Student: The starting design is a nanobody against a U-box domain-containing protein from Emiliania huxleyi.

Target: MAVQAEERRAAEAQGPSAAAEAPAAREEEPPADFICPITTELMIDPVMAADGHAYERTAMERWLATKSTSPMTGEALEHTFLSTIHVLRRQIREWQQARA

Starting design: EVQLVESGGGLVQPGGSLRLSCAASGRISRFAAMAWYRQAPGKGRELVAGITLFGLTNYADSVKGRFTISRDNAKNTLYLQMNSLRPEDTAVYYCAAARELPPPEEWENEELYDYWGQGTLVTVSS

Structure prediction before any mutation:
Amino acid sequence: MAVQAEERRAAEAQGPSAAAEAPAAREEEPPADFICPITTELMIDPVMAADGHAYERTAMERWLATKSTSPMTGEALEHTFLSTIHVLRRQIREWQQARA
Amino acid sequence: EVQLVESGGGLVQPGGSLRLSCAASGRISRFAAMAWYRQAPGKGRELVAGITLFGLTNYADSVKGRFTISRDNAKNTLYLQMNSLRPEDTAVYYCAAARELPPPEEWENEELYDYWGQGTLVTVSS
Repeated sequence: MAVQAEERRAAEAQGPSAAAEAPAAREEEPPADFICPITTELMIDPVMAADGHAYERTAMERWLATKSTSPMTGEALEHTFLSTIHVLRRQIREWQQARA
Repeated sequence: EVQLVESGGGLVQPGGSLRLSCAASGRISRFAAMAWYRQAPGKGRELVAGITLFGLTNYADSVKGRFTISRDNAKNTLYLQMNSLRPEDTAVYYCAAARELPPPEEWENEELYDYWGQGTLVTVSS
């Protein structure tokens, strides 16, 4: 009756015998420096705000549409311009590719 | 599904101290904001204290100088140290967490918090 074509995984220790030491350090969760303080998600387009901190561009644009304070410190920002952080963007992309 | 479980409530005399804990079943580093709320009998819930992932804190005026919020991301735990307790502090205290950071003036907006604990009762009475 139940069609559970069970391929129940009869345990097989089939871990590939890859070079065991390296990728074990590849984290399932992103490094904290790659996470947007507003959304807590991995940044795709990291930008620097006037407070010197990195945020996801779209999240910070939404924040700045109605506020002029730092999400990290609560203090007023000196300006609302956002600059792409190219090094961080590359590091995040490289981290993502290493997981593939 | 993150679960938040408060502990540390109890009966204490005025002037006493208690420390509340909120243990999370997942990593609290995924929450841009965490907060303690309280609800006295017959009243709505009110914000007591909030803390961002990076340690910026805020407090209700009625508790400033007496309560301290802190978070320990390694232990996945939020704390509220309550000193100089008064009968008016009697309430059920709730832990709340938000994945996205509330704007500064909206920390009192309960709808912005994605997860809530079941509460721990604090009674301050002689």

How does it sit?

Tutor: Every structure and binding outcome here is a computed prediction, not a measurement. Numbering is sequential along each chain, with no antibody scheme.

In the binder's CDR1 loop, R27 forms a salt bridge with target E29, and the backbone of R30 hydrogen-bonds to target T40. In CDR2, F54 rests on target P37 and M72, and L56 on target T73. In CDR3, the backbone of R99 hydrogen-bonds to target T40, while L101 pairs backbones with target I38 and leans on target W63 and P71. Binder P103 lies against target K67, and binder P104 against target W63.

Student: Binder E108, in CDR3, has no lasting contact with the target. Can you tell me whether E108S damages the interface?

Tutor: No, predicted binding holds. Serine makes no lasting contact either, so the charge probably matters little here. The starting sequence remains the working design.

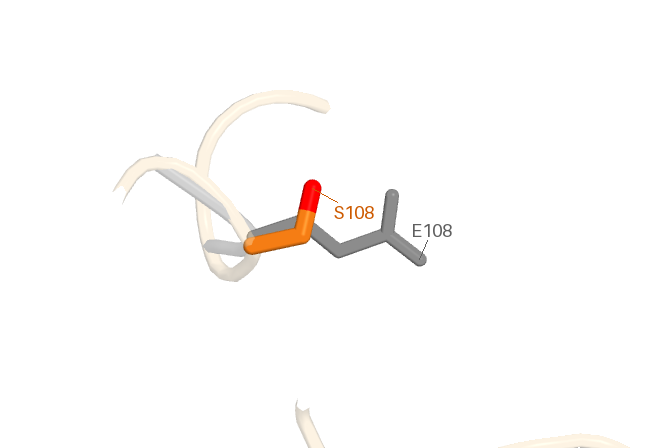
The binder's E108S site, with the old side chain gray and the new one orange; target residues, blue in close-ups, are too distant to appear. Each close-up shows one of several predicted models, with close polar atoms joined by dashes; only those that persist from model to model count as bonds in the text.

Student: Binder N58, in CDR2, also lacks a steady partner. Would N58G hurt how the binder sticks?

Tutor: No, it is predicted to have no real effect. Glycine finds no partner either, and the edit is set aside.

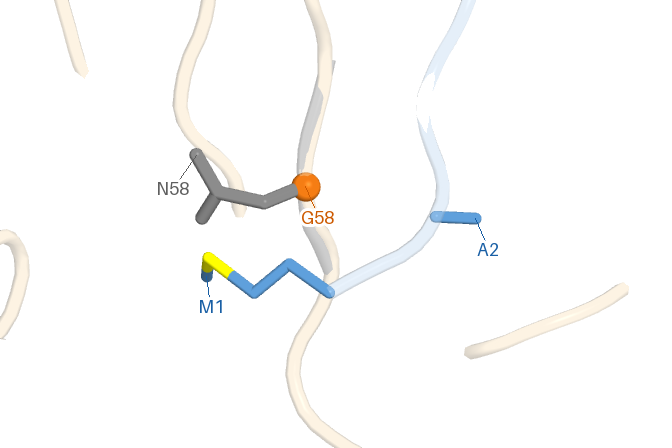
The binder's N58G site, with target M1 and A2.

Student: Binder E100, in CDR3, grazes target I38, T39 and R62. Does E100R make a better binder?

Tutor: No, a far worse one by prediction, so it is dropped. The design has no reliable placement on the target. Swapping a negative charge for a positive one beside target R62 plausibly causes repulsion.

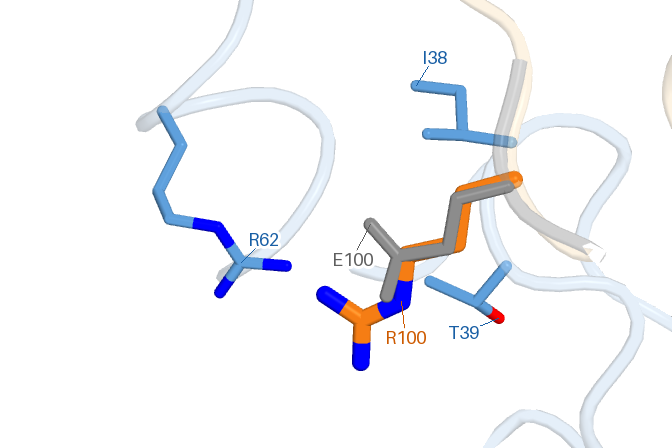
The binder's E100R site, with target I38, T39 and R62.

Student: Binder P104 rests on target W63, while binder E108 and E110 have no steady contacts. Which way does binding move with P104I, E108S and E110P?

Tutor: Upward in the prediction, and this becomes the working design. The binder shifts, its I104 only brushes target G74, and its S108 and P110 have no partners. Binder R99 also loses its hydrogen bond to target T40. These contacts don't explain the gain. Removing one proline and adding another may reshape CDR3, but no single edit can take the credit.

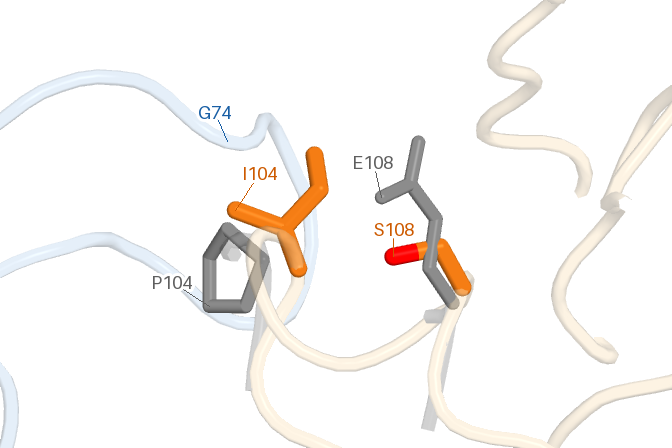
The binder's P104I and E108S sites, with target G74.

Student: Binder N58 still has no steady contact. Does N58G weaken binding in this new background?

Tutor: No, it strengthens predicted binding and joins the working design. Glycine gains no contact, but the binder shifts. Since the same edit is neutral in the starting design, any benefit from its small size or flexibility seems to depend on the altered CDR3.

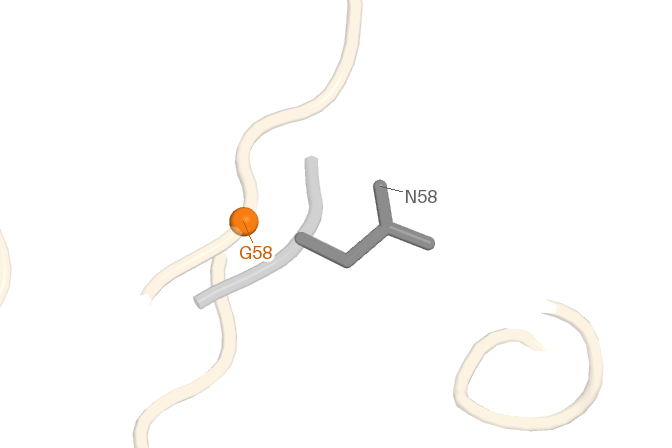
The binder's N58G site, with no target residue near enough to show.

Student: The backbone of binder R30 bonds to target T40. Binder F54 lies on target P37 and M72, binder L56 touches target T73, and binder E105 now forms a salt bridge with target K67. Do R30K, F54L, L56F and E105Q together damage the interface?

Tutor: Yes, predicted binding suffers badly, and none is kept. The binder shifts, though K30 and L54 retain those contacts and F56 reaches target M72 as well as T73. Binder Q105 loses the salt bridge and only skims target T69 and G74. The lost charge or the relocated aromatic ring could be responsible, but the edits cannot be separated.

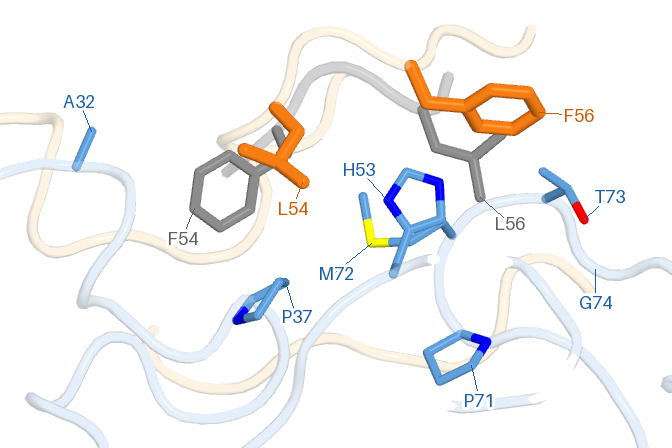
The binder's F54L and L56F sites, with target residues including P37, M72 and T73.

Student: Binder S29, in CDR1, lightly touches target E29 and T40. Would S29R hurt binding?

Tutor: No, it is predicted to help, and it enters the working design. Binder R29 forms a salt bridge with target E29, while binder R27 loses its own. Binder R30 also pairs with that glutamate and settles against target I35. It now hydrogen-bonds to the backbone of target T40, in place of the bond from its own backbone. A long, positive side chain seems to suit this acidic target loop.

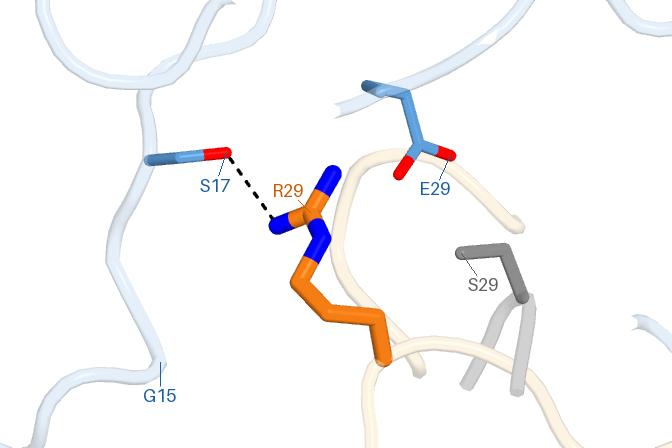
The binder's S29R site, with target G15, S17 and E29.

Student: In this working design, binder E105 has no steady contact. Does E105D make a better binder?

Tutor: No, the prediction is about the same, so the working design stands. Binder D105 and E106 both gain salt bridges to target K67, and binder R29 gains one to target E27, but binder F54 loses a contact with target I35. The changes may offset each other, and exposed salt bridges often add little because water competes for the charges.

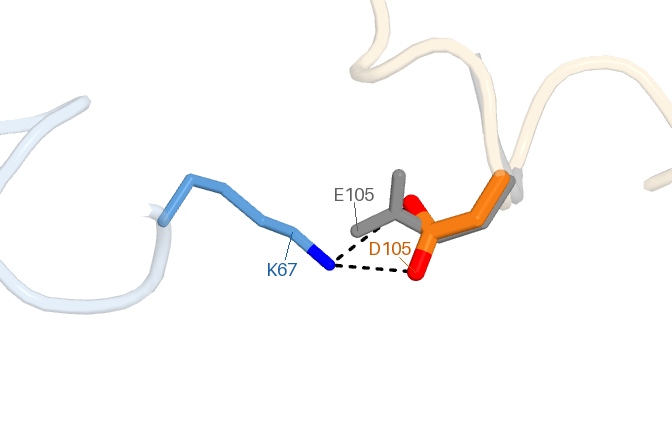
The binder's E105D site, with target K67.

Student: Binder R29 pairs with target E29, binder L53 rests on target T40, and binder R99 grazes target I38, T39 and T40. Binder L101 bonds to the backbone of target I38 and nestles among target I38, W63 and P71. Where does binding go with R29A, L53N, R99L and L101V?

Tutor: Sharply downward in the prediction, and the set is discarded. No dependable arrangement emerges. Alanine cannot form the salt bridge, asparagine makes a nonpolar contact polar, and valine has less reach than leucine. Any of these could contribute.

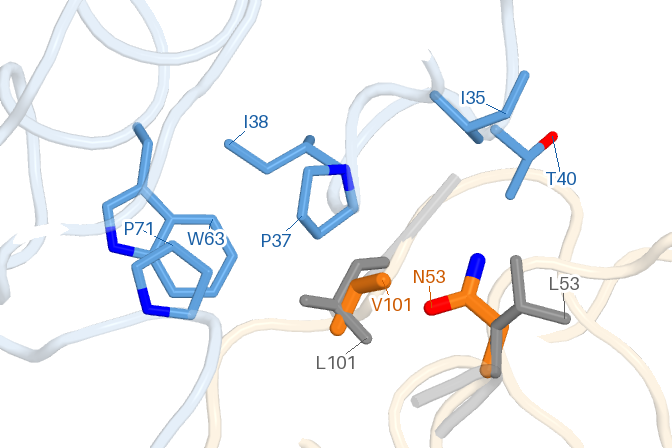
The binder's L101V and L53N sites, with target residues including I38, T40, W63 and P71.

Student: Binder A33, A98 and E105 have no steady partners, and binder R99 skims target I38, T39 and T40. Do A33V, A98G, R99L and E105D weaken binding?

Tutor: No, they strengthen predicted binding, and all pass into the working design. Binder D105 forms a salt bridge with target K67, binder L99 skims the same residues as before, and binder V33 and G98 make no lasting contact. Since E105D alone is neutral, the others probably contribute, perhaps by adjusting how the loops sit. R99L is evidently tolerable in this company.

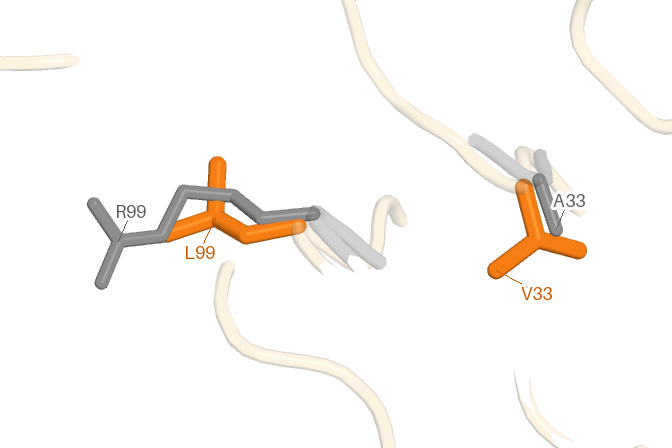
The binder's R99L and A33V sites, with no target residue near enough to show.

Student: Binder R30 engages target E29, I35 and T40, and binder L56 touches target T73. Binder E100 now lies against target I38 and forms a salt bridge with target R62, while binder P103 rests on target W63 and K67. Can you tell whether R30H, L56I, E100R and P103G damage the interface?

Tutor: Yes, binding is expected to suffer greatly, so they are left out. The binder has no convincing placement. E100R, already harmful alone in the starting design, is a suspect, though shortening R30 or losing the proline ring could also matter.

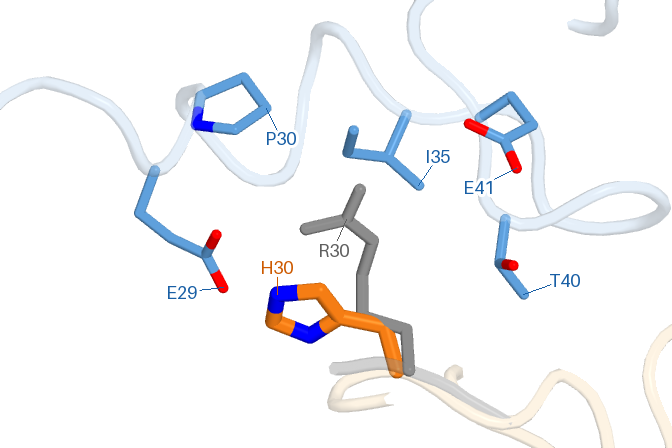
The binder's R30H site, with target residues including E29, I35 and T40.

Student: Binder V33 has no steady partner, while binder L56 meets target T73, binder E100 meets target I38 and R62, and binder D105 pairs with target K67. Would V33L, L56R, E100I and D105E hurt?

Tutor: Yes, they are predicted to hurt a great deal, and the working design stays. The binder sits differently, with no edited position in steady contact. Losing the acid facing target R62 is a plausible cause, as is putting a long, charged side chain at binder position 56, but neither is isolated.

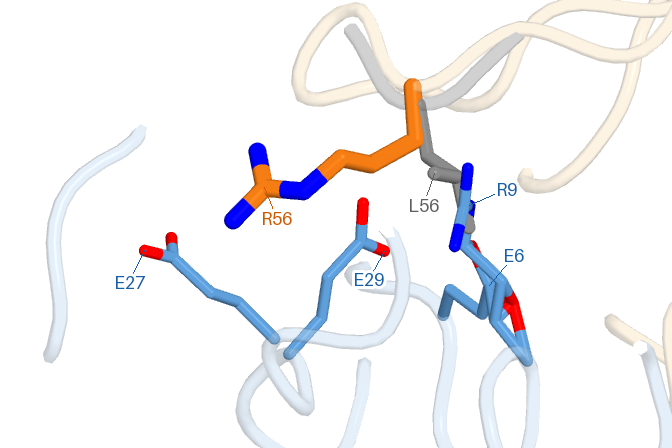
The binder's L56R site, with target E6, R9, E27 and E29.

Student: Binder L53 and L56 lie against target T40 and T73 respectively, while binder P102 brushes target W63 and binder E106 brushes target K67. Do L53I, L56V, P102E and E106I make a better binder?

Tutor: No, a much worse one as modelled, and none carries forward. The binder shifts: its I53 and I106 lack partners, its V56 grazes target M72, and its E102 grazes target W63. Binder E100 and P103 gain contacts with target T39 and T66 respectively, but binder R30 leaves target I35 and binder D105 loses its salt bridge. Side chains that branch near the backbone may fit CDR2 less well than leucine, though the CDR3 edits could share the blame.

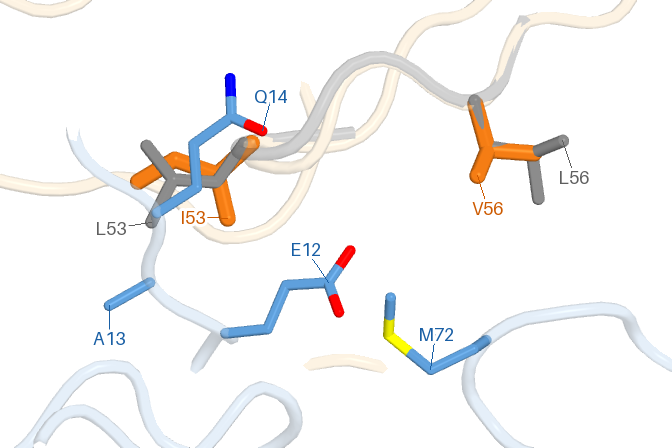
The binder's L56V and L53I sites, with target E12, A13, Q14 and M72.

Student: Binder R30 forms a salt bridge with target E29, lies against target I35 and T40, and hydrogen-bonds to the latter's backbone. Does R30I alone weaken binding?

Tutor: Yes, severely in the prediction, so arginine stays. No trustworthy bound arrangement remains. Isoleucine offers nonpolar surface, but its side chain supplies neither charge nor hydrogen bonds, which probably explains the loss.

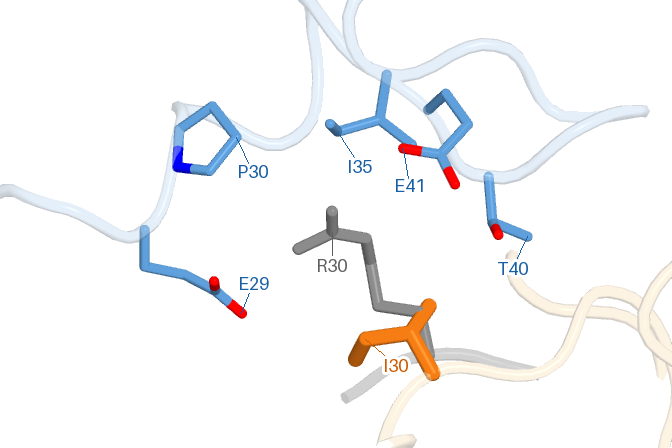
The binder's R30I site, with target residues including E29, I35 and T40.

Student: Binder P103 sits against target W63 and K67. Which direction does binding move with P103M?

Tutor: Steeply downward, as computed, and the edit is dropped. The binder's placement becomes uncertain. Methionine is nonpolar too, so proline's compact ring or its restraint on the backbone may be what counts.

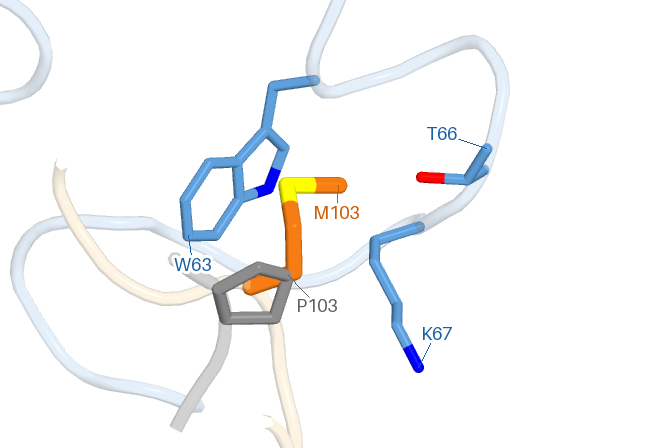
The binder's P103M site, with target W63, T66 and K67.

Student: Does P103L, replacing that same proline against target W63 and K67, damage the interface?

Tutor: Yes, predicted binding suffers heavily, and proline stays. Again there is no reliable placement. Branched leucine fares like flexible methionine, suggesting that hydrophobic bulk cannot substitute for proline's shape.

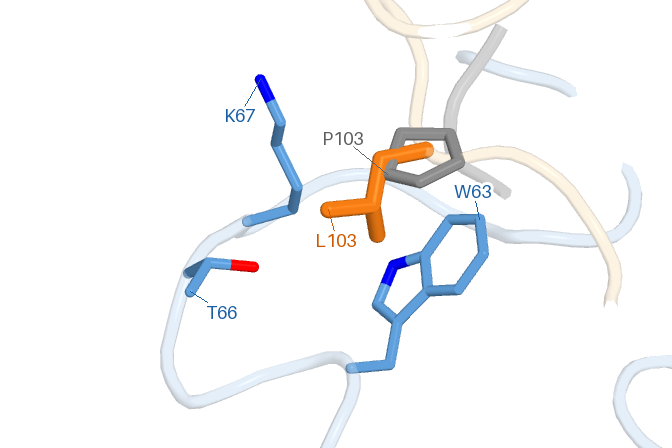
The binder's P103L site, with target W63, T66 and K67.

Student: Which design comes out best overall?

Tutor: The working design carrying S29R, A33V, N58G, A98G, R99L, P104I, E105D, E108S and E110P. It is predicted to bind far better than the start, with a confidently modelled interface.

Final design: EVQLVESGGGLVQPGGSLRLSCAASGRIRRFAVMAWYRQAPGKGRELVAGITLFGLTGYADSVKGRFTISRDNAKNTLYLQMNSLRPEDTAVYYCAAGLELPPIDEWSNPELYDYWGQGTLVTVSS

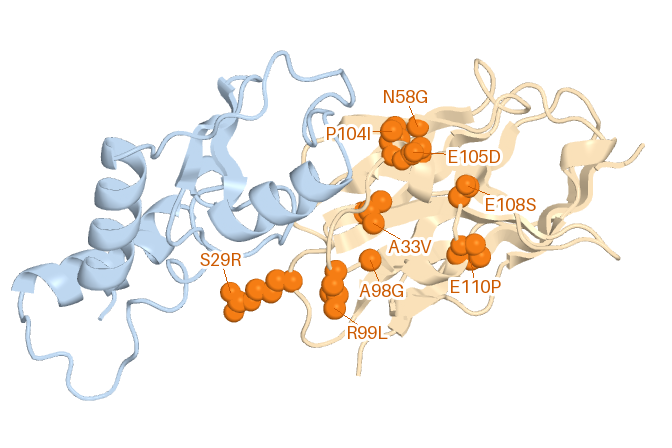
The whole final complex, with the target pale blue, the binder pale orange and the side chains that differ from the start as orange spheres.

Student: So what does this target want from a binder?

Tutor: The predictions favor complementary charges around a nonpolar core. Arginines at binder positions 29 and 30 meet the acidic loop holding target E28 and E29, with binder R30 also gripping target I35 and T40. An acid at binder position 100 pairs with target R62. Binder D105 pairs with target K67, although that edit brings no gain alone.

In the core, binder L101 pairs backbones with target I38 and fits against target W63 and P71, while binder P103 rests on target W63 and K67. The aromatic binder F54 covers target I35, P37 and M72, flanked by binder L53 on target T40 and binder L56 on target T73. The case for these leucines and the phenylalanine is less direct, since they change only in groups.

The predictions argue against a positive charge at binder position 100, isoleucine at 30, and larger nonpolar side chains in place of proline at 103. They favor preserving those anchors while varying nearby loop positions with little direct contact, where an edit that is neutral in one design can help in another.